# Fitting a minibinder to an exposed strand of (R,R)-butanediol dehydrogenase

An isoleucine sat at the center of this site, on an exposed β-strand of the target, bacterial (R,R)-butanediol dehydrogenase, with a helix on either side. The structures and binding effects described here were all computed, and none was measured.

Target sequence: MNNLKKFNHGGKIINATSQAGVEGNPGLSLYCSTKFAVRGLTQVAAQDLASEGITVNAFAPGIVQTPMMESIAVATAEEAGKPEAWGWEQFTSQIALGRVSQPEDVSNVVSFLAGKDSDYITGQTIIVDGGMRFR

Starting 90-residue minibinder: EERRRVFIMFFDPEADDDEPVYFAPADDGSREEVVRKLREPPEVPGSEIREAARERGLDPDDPEALLEFRLEVARGYILGDEEVARLLRR

A model of the two together, with the target as the first chain:
């Protein structure tokens, strides 16, 4: 008789929340609703799947240098009659590490959640935002 | 021999398009492999996941139902469910 396929090393489910981050950003309210749903289901699934040896976690990027964020920074600057650099500063000034993140900053966290070093972490949403202050 | 299985899901339940569903083999703590998987096209089209949800009597237009179904698919993959494995291989 085969055992259920239980794991000595665990199974891993890793959910992305939206790039909207933890708090609502202007013009991103749809993404904020999606992010809360993913976070809640991560918590429930983590509890439900723990007996199967499965951890369930999520990651929540802050501001990542992407085409979407470039468009938002440009629009912010245009509304103020300012250069694009000023538009970026409205976001970077609230980041303790003083820069927006790169995609690699996010994928490094995903790699951590995929590996053995996160075996005692479940039900959590890891905020990857450079110390951006959220409520 | 047991192997760790990892299911990485990038999912926007409000989107009505193909969202990425990534897998990493069970031995993956490798940063390079995870980064590669995250940059590659999705392995399973969202339309196939939505059709599978519909076949099980779930409403694929309900974002919470679809996300719950995808979590069940992820669980099935990790536990070696043959029907889920077939779904994810095409």
């Amino acid at each position: 008789m085969n055992n259920l396929k239980k794991f000595n090393h665990g199974g891993k489910i890793i959910n992305a929340t939206s790039q909207a981050g933890v708090e609502g950003n202007p013009g991103l309210s749809l993404y904020c609703s999606t992010k809360f749903a993913v976070r809640g289901l991560t918590q429930v699934a983590a509890q439900d799947l723990a007996s199967e040896g499965i951890t369930v976690n999520a990651f929540a990027p802050g501001i990542v240098q992407t085409p979407m964020m470039e468009s938002i920074a440009v629009a912010t600057a245009e509304e103020a009659g300012k250069p694009e650099a000023w538009g970026w500063e409205q976001f970077t000034s609230q980041i303790a590490l003083g820069r927006v993140s790169q995609p690699e900053d996010v994928s490094n966290v995903v790699s951590f959640l995929a590996g053995k070093d996160s075996d005692y972490i479940t039900g959590q949403t890891i905020i990857v935002d450079g110390g951006m202050r959220f409520r | 021999e047991e192997r760790r299985r990892v299911f990485i899901m990038f999912f926007d339940p409000e989107a009505d398009d193909d969202e990425p569903v990534y897998f990493a083999p069970a031995d993956d703590g490798s940063r390079e492999e995870v980064v590669r998987k995250l940059r590659e096209p999705p392995e399973v089209p969202g339309s196939e996941i939505r059709e599978a949800a519909r076949e099980r009597g779930l409403d694929p237009d309900d974002p919470e139902a679809l996300l719950e179904f995808r979590l069940e698919v992820a669980r099935g993959y990790i536990l070696g469910d043959e029907e889920v494995a077939r779904l994810l291989r095409r």

The binder's first strand paired with the target's backbone at K12, I14 and A16. Its third helix covered that isoleucine, I13, and reached target L41, A45, L49 and I54, while its first helix met target S107, V110 and S111. Each variant was made from the best design so far, the incumbent, and compared with it.

## The third helix and its neighbors

P13K+I78T was predicted to impair binding. Binder P13 had rested on target T34, whereas lysine found no lasting partner. Binder I78 had covered target G11, I13 and I54, and threonine kept only G11, probably being too small and polar for that patch. Either loss could have mattered.

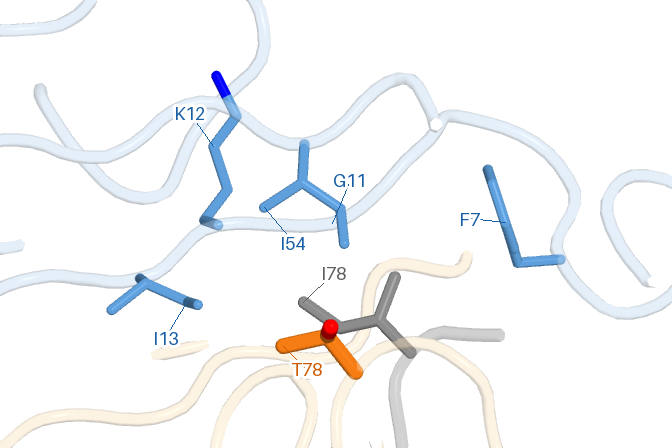
I78T beside target G11, I13 and I54, with the old side chain gray, the new one orange and target residues blue. Throughout, dashed lines are the polar contacts of just the one model drawn; the description keeps to bonds found in a majority of the models.

R31D+L71E was far less likely to bind, by the model, which could not place the binder reliably. Binder R31 had touched target S111, and L71 had lain against target A45. A carboxylate in that nonpolar spot was a plausible cost, though the replacements were not separated.

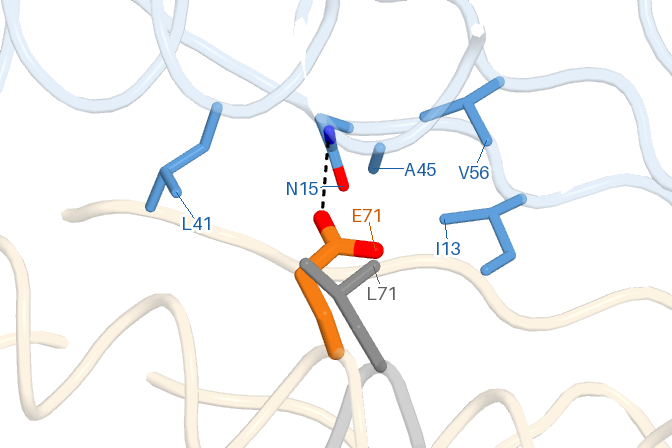
L71E near target I13, L41 and A45.

L67F+R75Q was computed to be strongly unfavorable and gave no dependable complex. Binder L67 had contacted target V38 and L41, while R75 had lain along target L49 and formed a salt bridge with E52. Neutral glutamine could not have supplied that charge pairing.

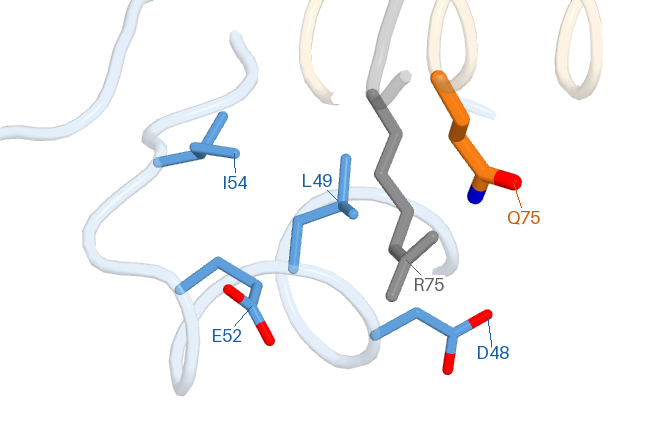
R75Q with target L49 and E52.

V6A+A74V was predicted to be very harmful, leaving the binding mode uncertain. Binder V6 had nestled against target K12 and A114, and A74 against target I13. Trimming the first may have left a gap, and enlarging the second may have pushed the helix away.

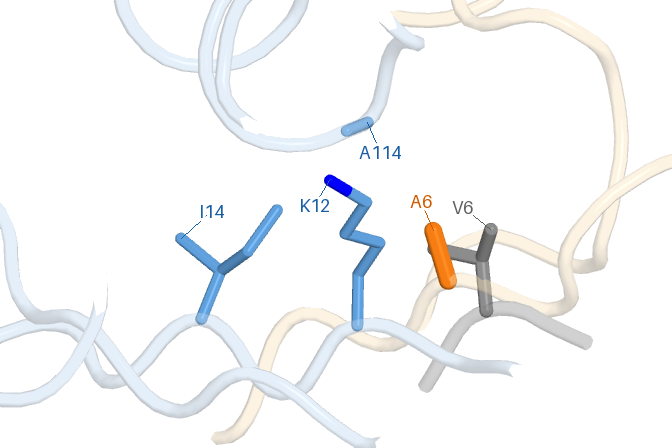
V6A among target K12, I14 and A114.

## The paired strands and their flanks

By the model, R5F+L67I was less likely to bind. The binder shifted: position 5 lost its backbone hydrogen bond to target K12, and binder V6 also left K12. I67 kept target L41 but not V38. Fraying of the strand pair may have contributed, and the starting design remained the incumbent.

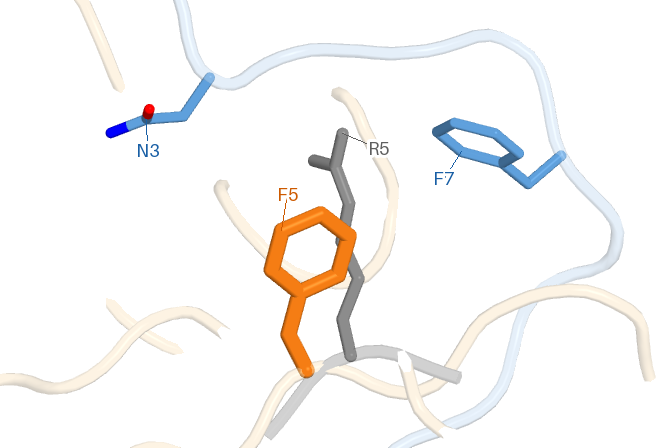
R5F near target N3 and F7.

F7M+L67F was predicted to improve binding and became the incumbent. Binder M7 preserved the backbone bonds to target K12 and I14, and F67 lay on target L41. Binder R4 gained target G10, but R31 left target S111 and R39 lost its salt bridge to target E104, so the contacts did not readily explain the gain. Since F67 could be accommodated, R75Q became the likelier cause of the earlier setback.

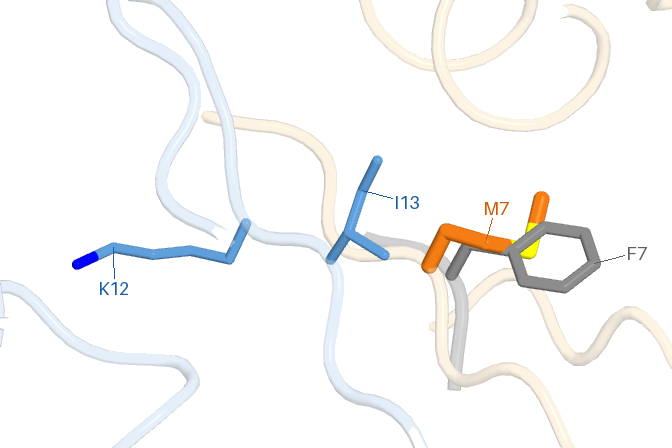
F7M beside target K12 and I13.

V6I+I78L was computed to be unfavorable. Binder I6 kept target A114 but exchanged K12 for I14, while L78 retained G11, I13 and I54. Elsewhere, binder F11 reached target L41, but R4 and P13 lost target G10 and T34. Even these conservative replacements apparently disturbed the seating.

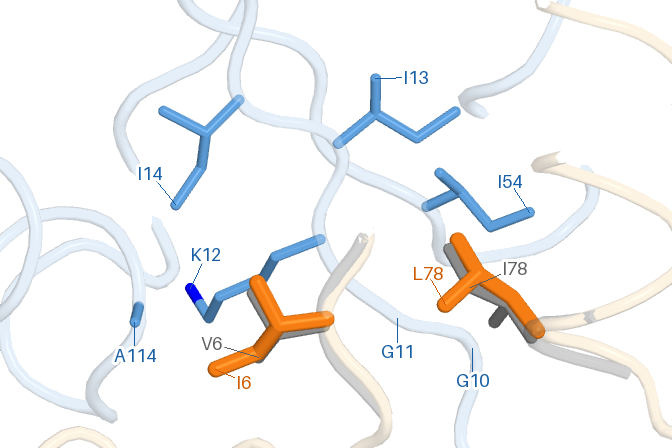
V6I and I78L around target K12, I13, I14, I54 and A114.

The model made F10L+R31Y less likely to bind. Binder F10 had sat against target A16, which the smaller leucine only grazed. In the incumbent, binder R31 hydrogen-bonded to target N108; tyrosine merely leaned on it. The return of binder R39's salt bridge to target E104 evidently did not compensate.

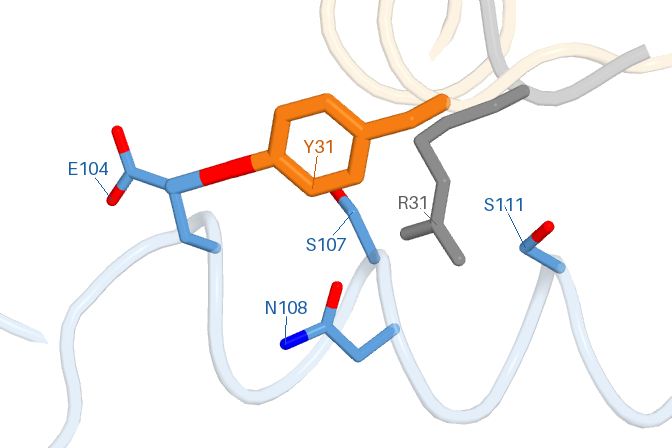
R31Y facing target S107, N108 and S111.

## The sheet and the helices around it

L38P+R75W was predicted to impair binding severely, and no trustworthy arrangement emerged. Binder L38 had covered target S107 and V110, and proline risked distorting its helix. Tryptophan at 75, like glutamine before it, lacked the charge to pair with target E52.

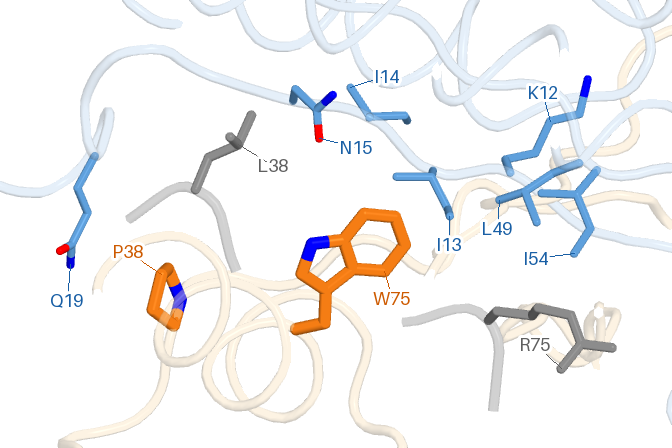
L38P and R75W, with the variant laid onto the earlier design's pose, shown with target I13, I14, L49 and I54.

M7F+M9R came out as strongly unfavorable in the computation. The binder moved, and the backbone bonds from its positions 7, 9 and 11 to target K12, I14 and A16 disappeared. Phenylalanine at 7 had supported pairing in the starting design, so suspicion fell on arginine, a long charged side chain in the middle of the joined sheet.

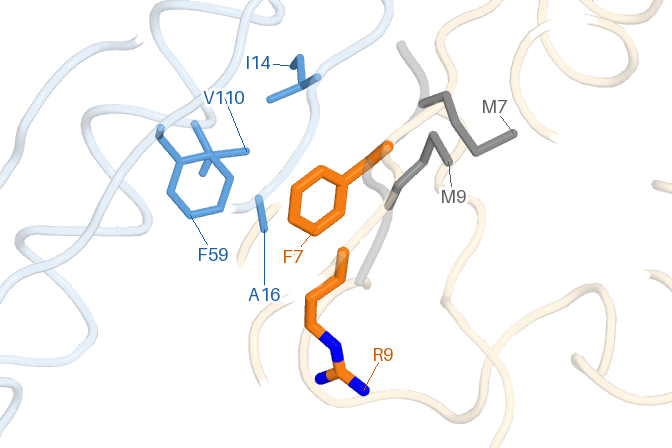
M7F and M9R, with the old binder laid onto the new pose, near target I14, A16 and F59.

E1N+I78F was much less likely to bind, according to the model. Binder E1 had made a backbone hydrogen bond to target H9, which asparagine did not maintain. F78 added target K12 to the isoleucine's contacts, but neighboring binder L79 lost target I54. The ring may have been too bulky for the helix to settle.

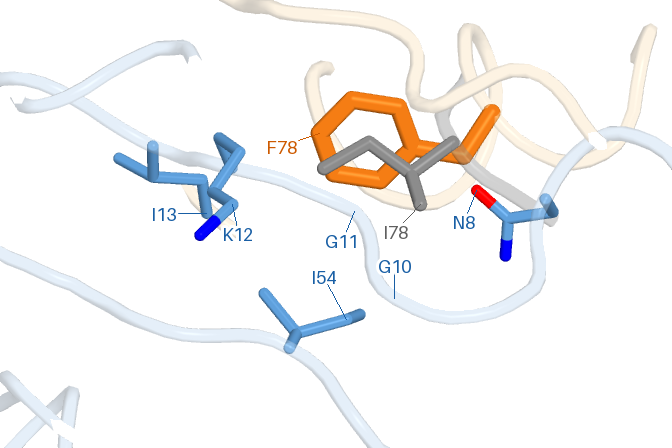
I78F over target G11, K12, I13 and I54.

M7I+M9H was predicted to be harmful. The strand pairing survived, binder I7 touched target I13, and H9 of the binder added a hydrogen bond to target N15; only R4's contact with target G10 was lost. These contacts did not account for the result, although partly burying a polar ring could cost more than its hydrogen bond returned.

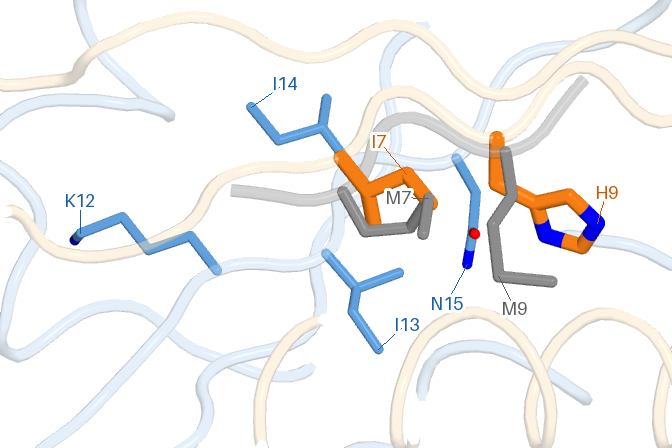
M7I and M9H along target K12, I13, I14 and N15.

For L38A+A74L, the computed effect was highly unfavorable, and the binder found no convincing position. Alanine at 38 would have withdrawn much of the nonpolar surface facing target S107 and V110. Leucine at 74 put bulk where a single methyl group had met target I13.

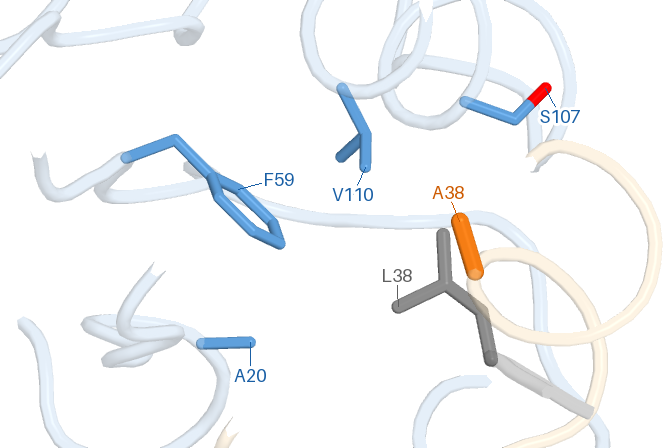
L38A opposite target S107 and V110.

R39H+A74R was predicted to impair binding greatly, with no credible docking. Binder R39 had no persistent target partner in the incumbent, which made position 74 the stronger suspect. Arginine there would have brought both length and charge up against target I13.

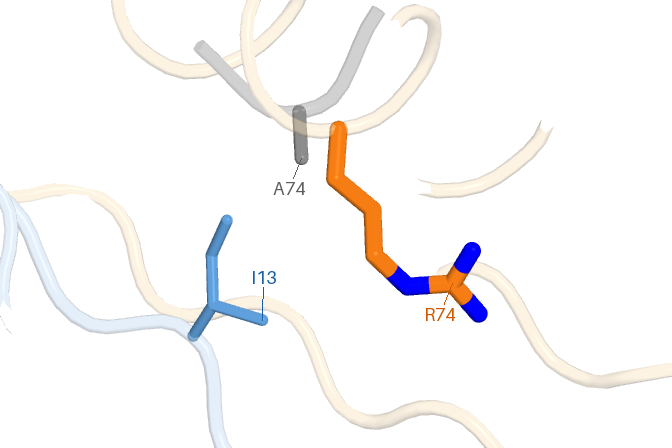
A74R next to target I13.

## The helical contacts and adjoining loops

Y22R+R31H was more likely to bind, by the model, and took over as incumbent. Binder position 22 had no stable target contact before or after. Where R31 had hydrogen-bonded to target N108, histidine fitted against S107, N108 and S111 and hydrogen-bonded to S111. A compact polar ring seemed to suit these short polar side chains, though an indirect contribution from R22 remained possible.

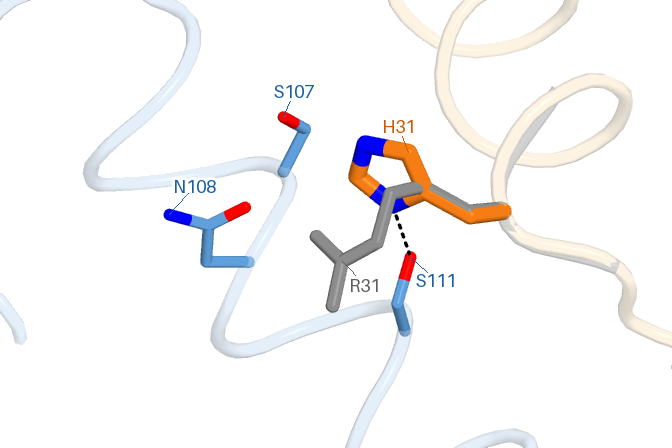
R31H against target S107, N108 and S111.

G29P+L71I was computed to be very unfavorable, and the complex could not be modelled with assurance. Binder G29 had only brushed target A114, while L71 had touched target L41 and A45. Proline may have denied the loop a conformation open to glycine, but this variant alone could not assign the cause.

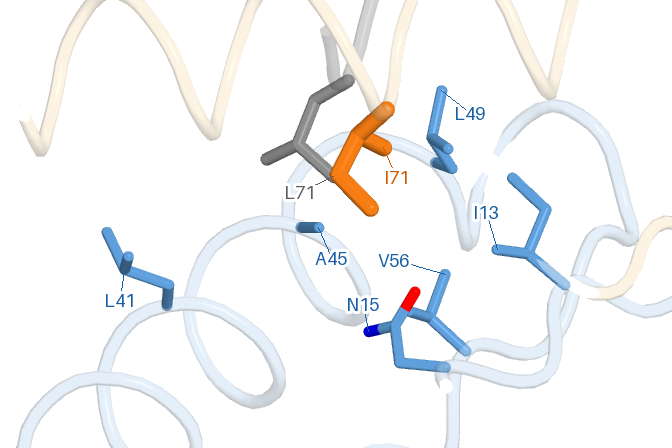
L71I near target L41, A45 and L49.

F10I+A74D was predicted to be severely harmful and left the binder's placement unresolved. It removed the binder's aromatic ring from target A16 and set a carboxylate against target I13. Every larger residue tried at 74 had now accompanied a steep predicted decline, suggesting a tight space, although each had come with another replacement.

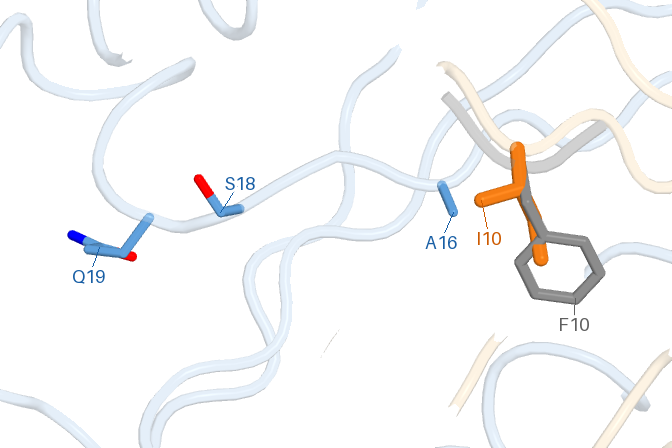
F10I near target A16, S18 and Q19.

R70H+L71I was predicted to be helpful and was carried forward as the incumbent. Binder position 70 made no sustained target contact with either residue, and I71 kept target A45 while releasing L41. Binder P13 left target T34, but M9 gained target I13 and N15, and F11 gained a backbone hydrogen bond to N15, so the sheet perhaps seated more closely. L71I was thus acceptable here, pointing to G29P as the earlier liability.

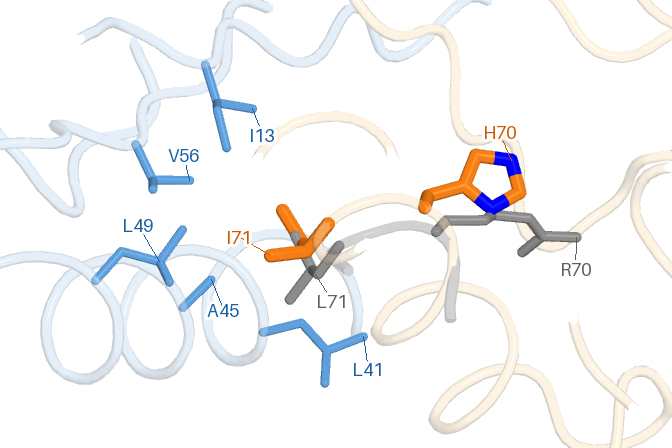
R70H and L71I with target I13, L41 and A45.

D12S+V35P was predicted to be harmless but no advance, and the incumbent stayed. Binder position 12 still had no regular partner, while P35 pressed on target S107, which valine had only skimmed. Binder G29 and S30 gained backbone hydrogen bonds to target S111, H31 switched its hydrogen bond from S111 to N108, and F11 lost its bond to target N15. The gains and losses apparently balanced.

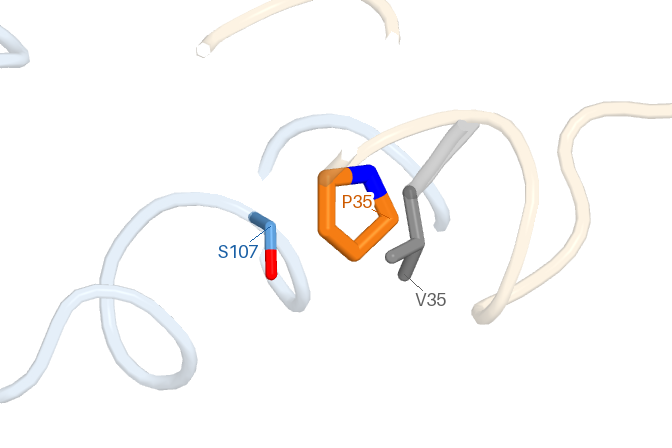
V35P beside target S107.

## The interface as a whole

The best design carried F7M+L67F, Y22R+R31H and R70H+L71I. It had a confidently modelled interface and was predicted to be far more likely to bind than the start.

Final sequence: EERRRVMIMFFDPEADDDEPVRFAPADDGSHEEVVRKLREPPEVPGSEIREAARERGLDPDDPEALFEFHIEVARGYILGDEEVARLLRR

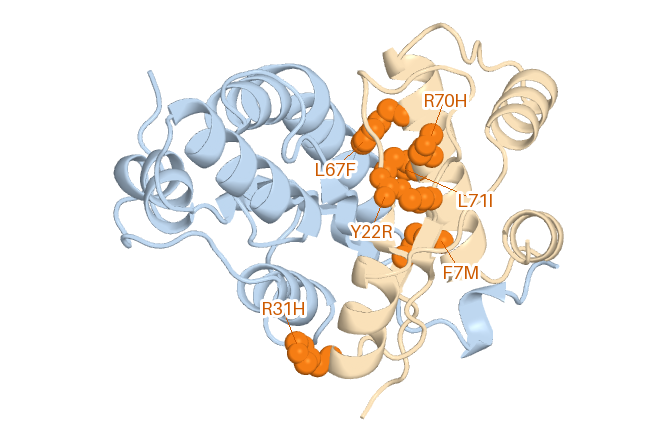
The whole final complex, with the target pale blue, the binder pale orange and the side chains that differ from the start as orange spheres.

The predictions favored a binder strand paired with target K12, I14 and A16, with valine at binder position 6, methionine at 7 and 9, and phenylalanine at 10. Just before that strand, binder R4 kept a salt bridge to target D119. On the third helix, they favored alanine at 74 and isoleucine at 78 over target I13, nonpolar F67 and I71 against target L41 and A45, and arginine at 75 for target E52. On the first helix, they favored leucine at 38 against target V110 and histidine at 31 among target S107, N108 and S111.

The predictions argued against bulk or charge at binder position 74, polar or charged residues at 9 and 71, a change of shape at 78, and loss of the positive charge at 75. Proline looked costly at 29 and 38, though tolerable at 35. Because replacements always came in pairs, these preferences remained inferences, best supported where several variants agreed.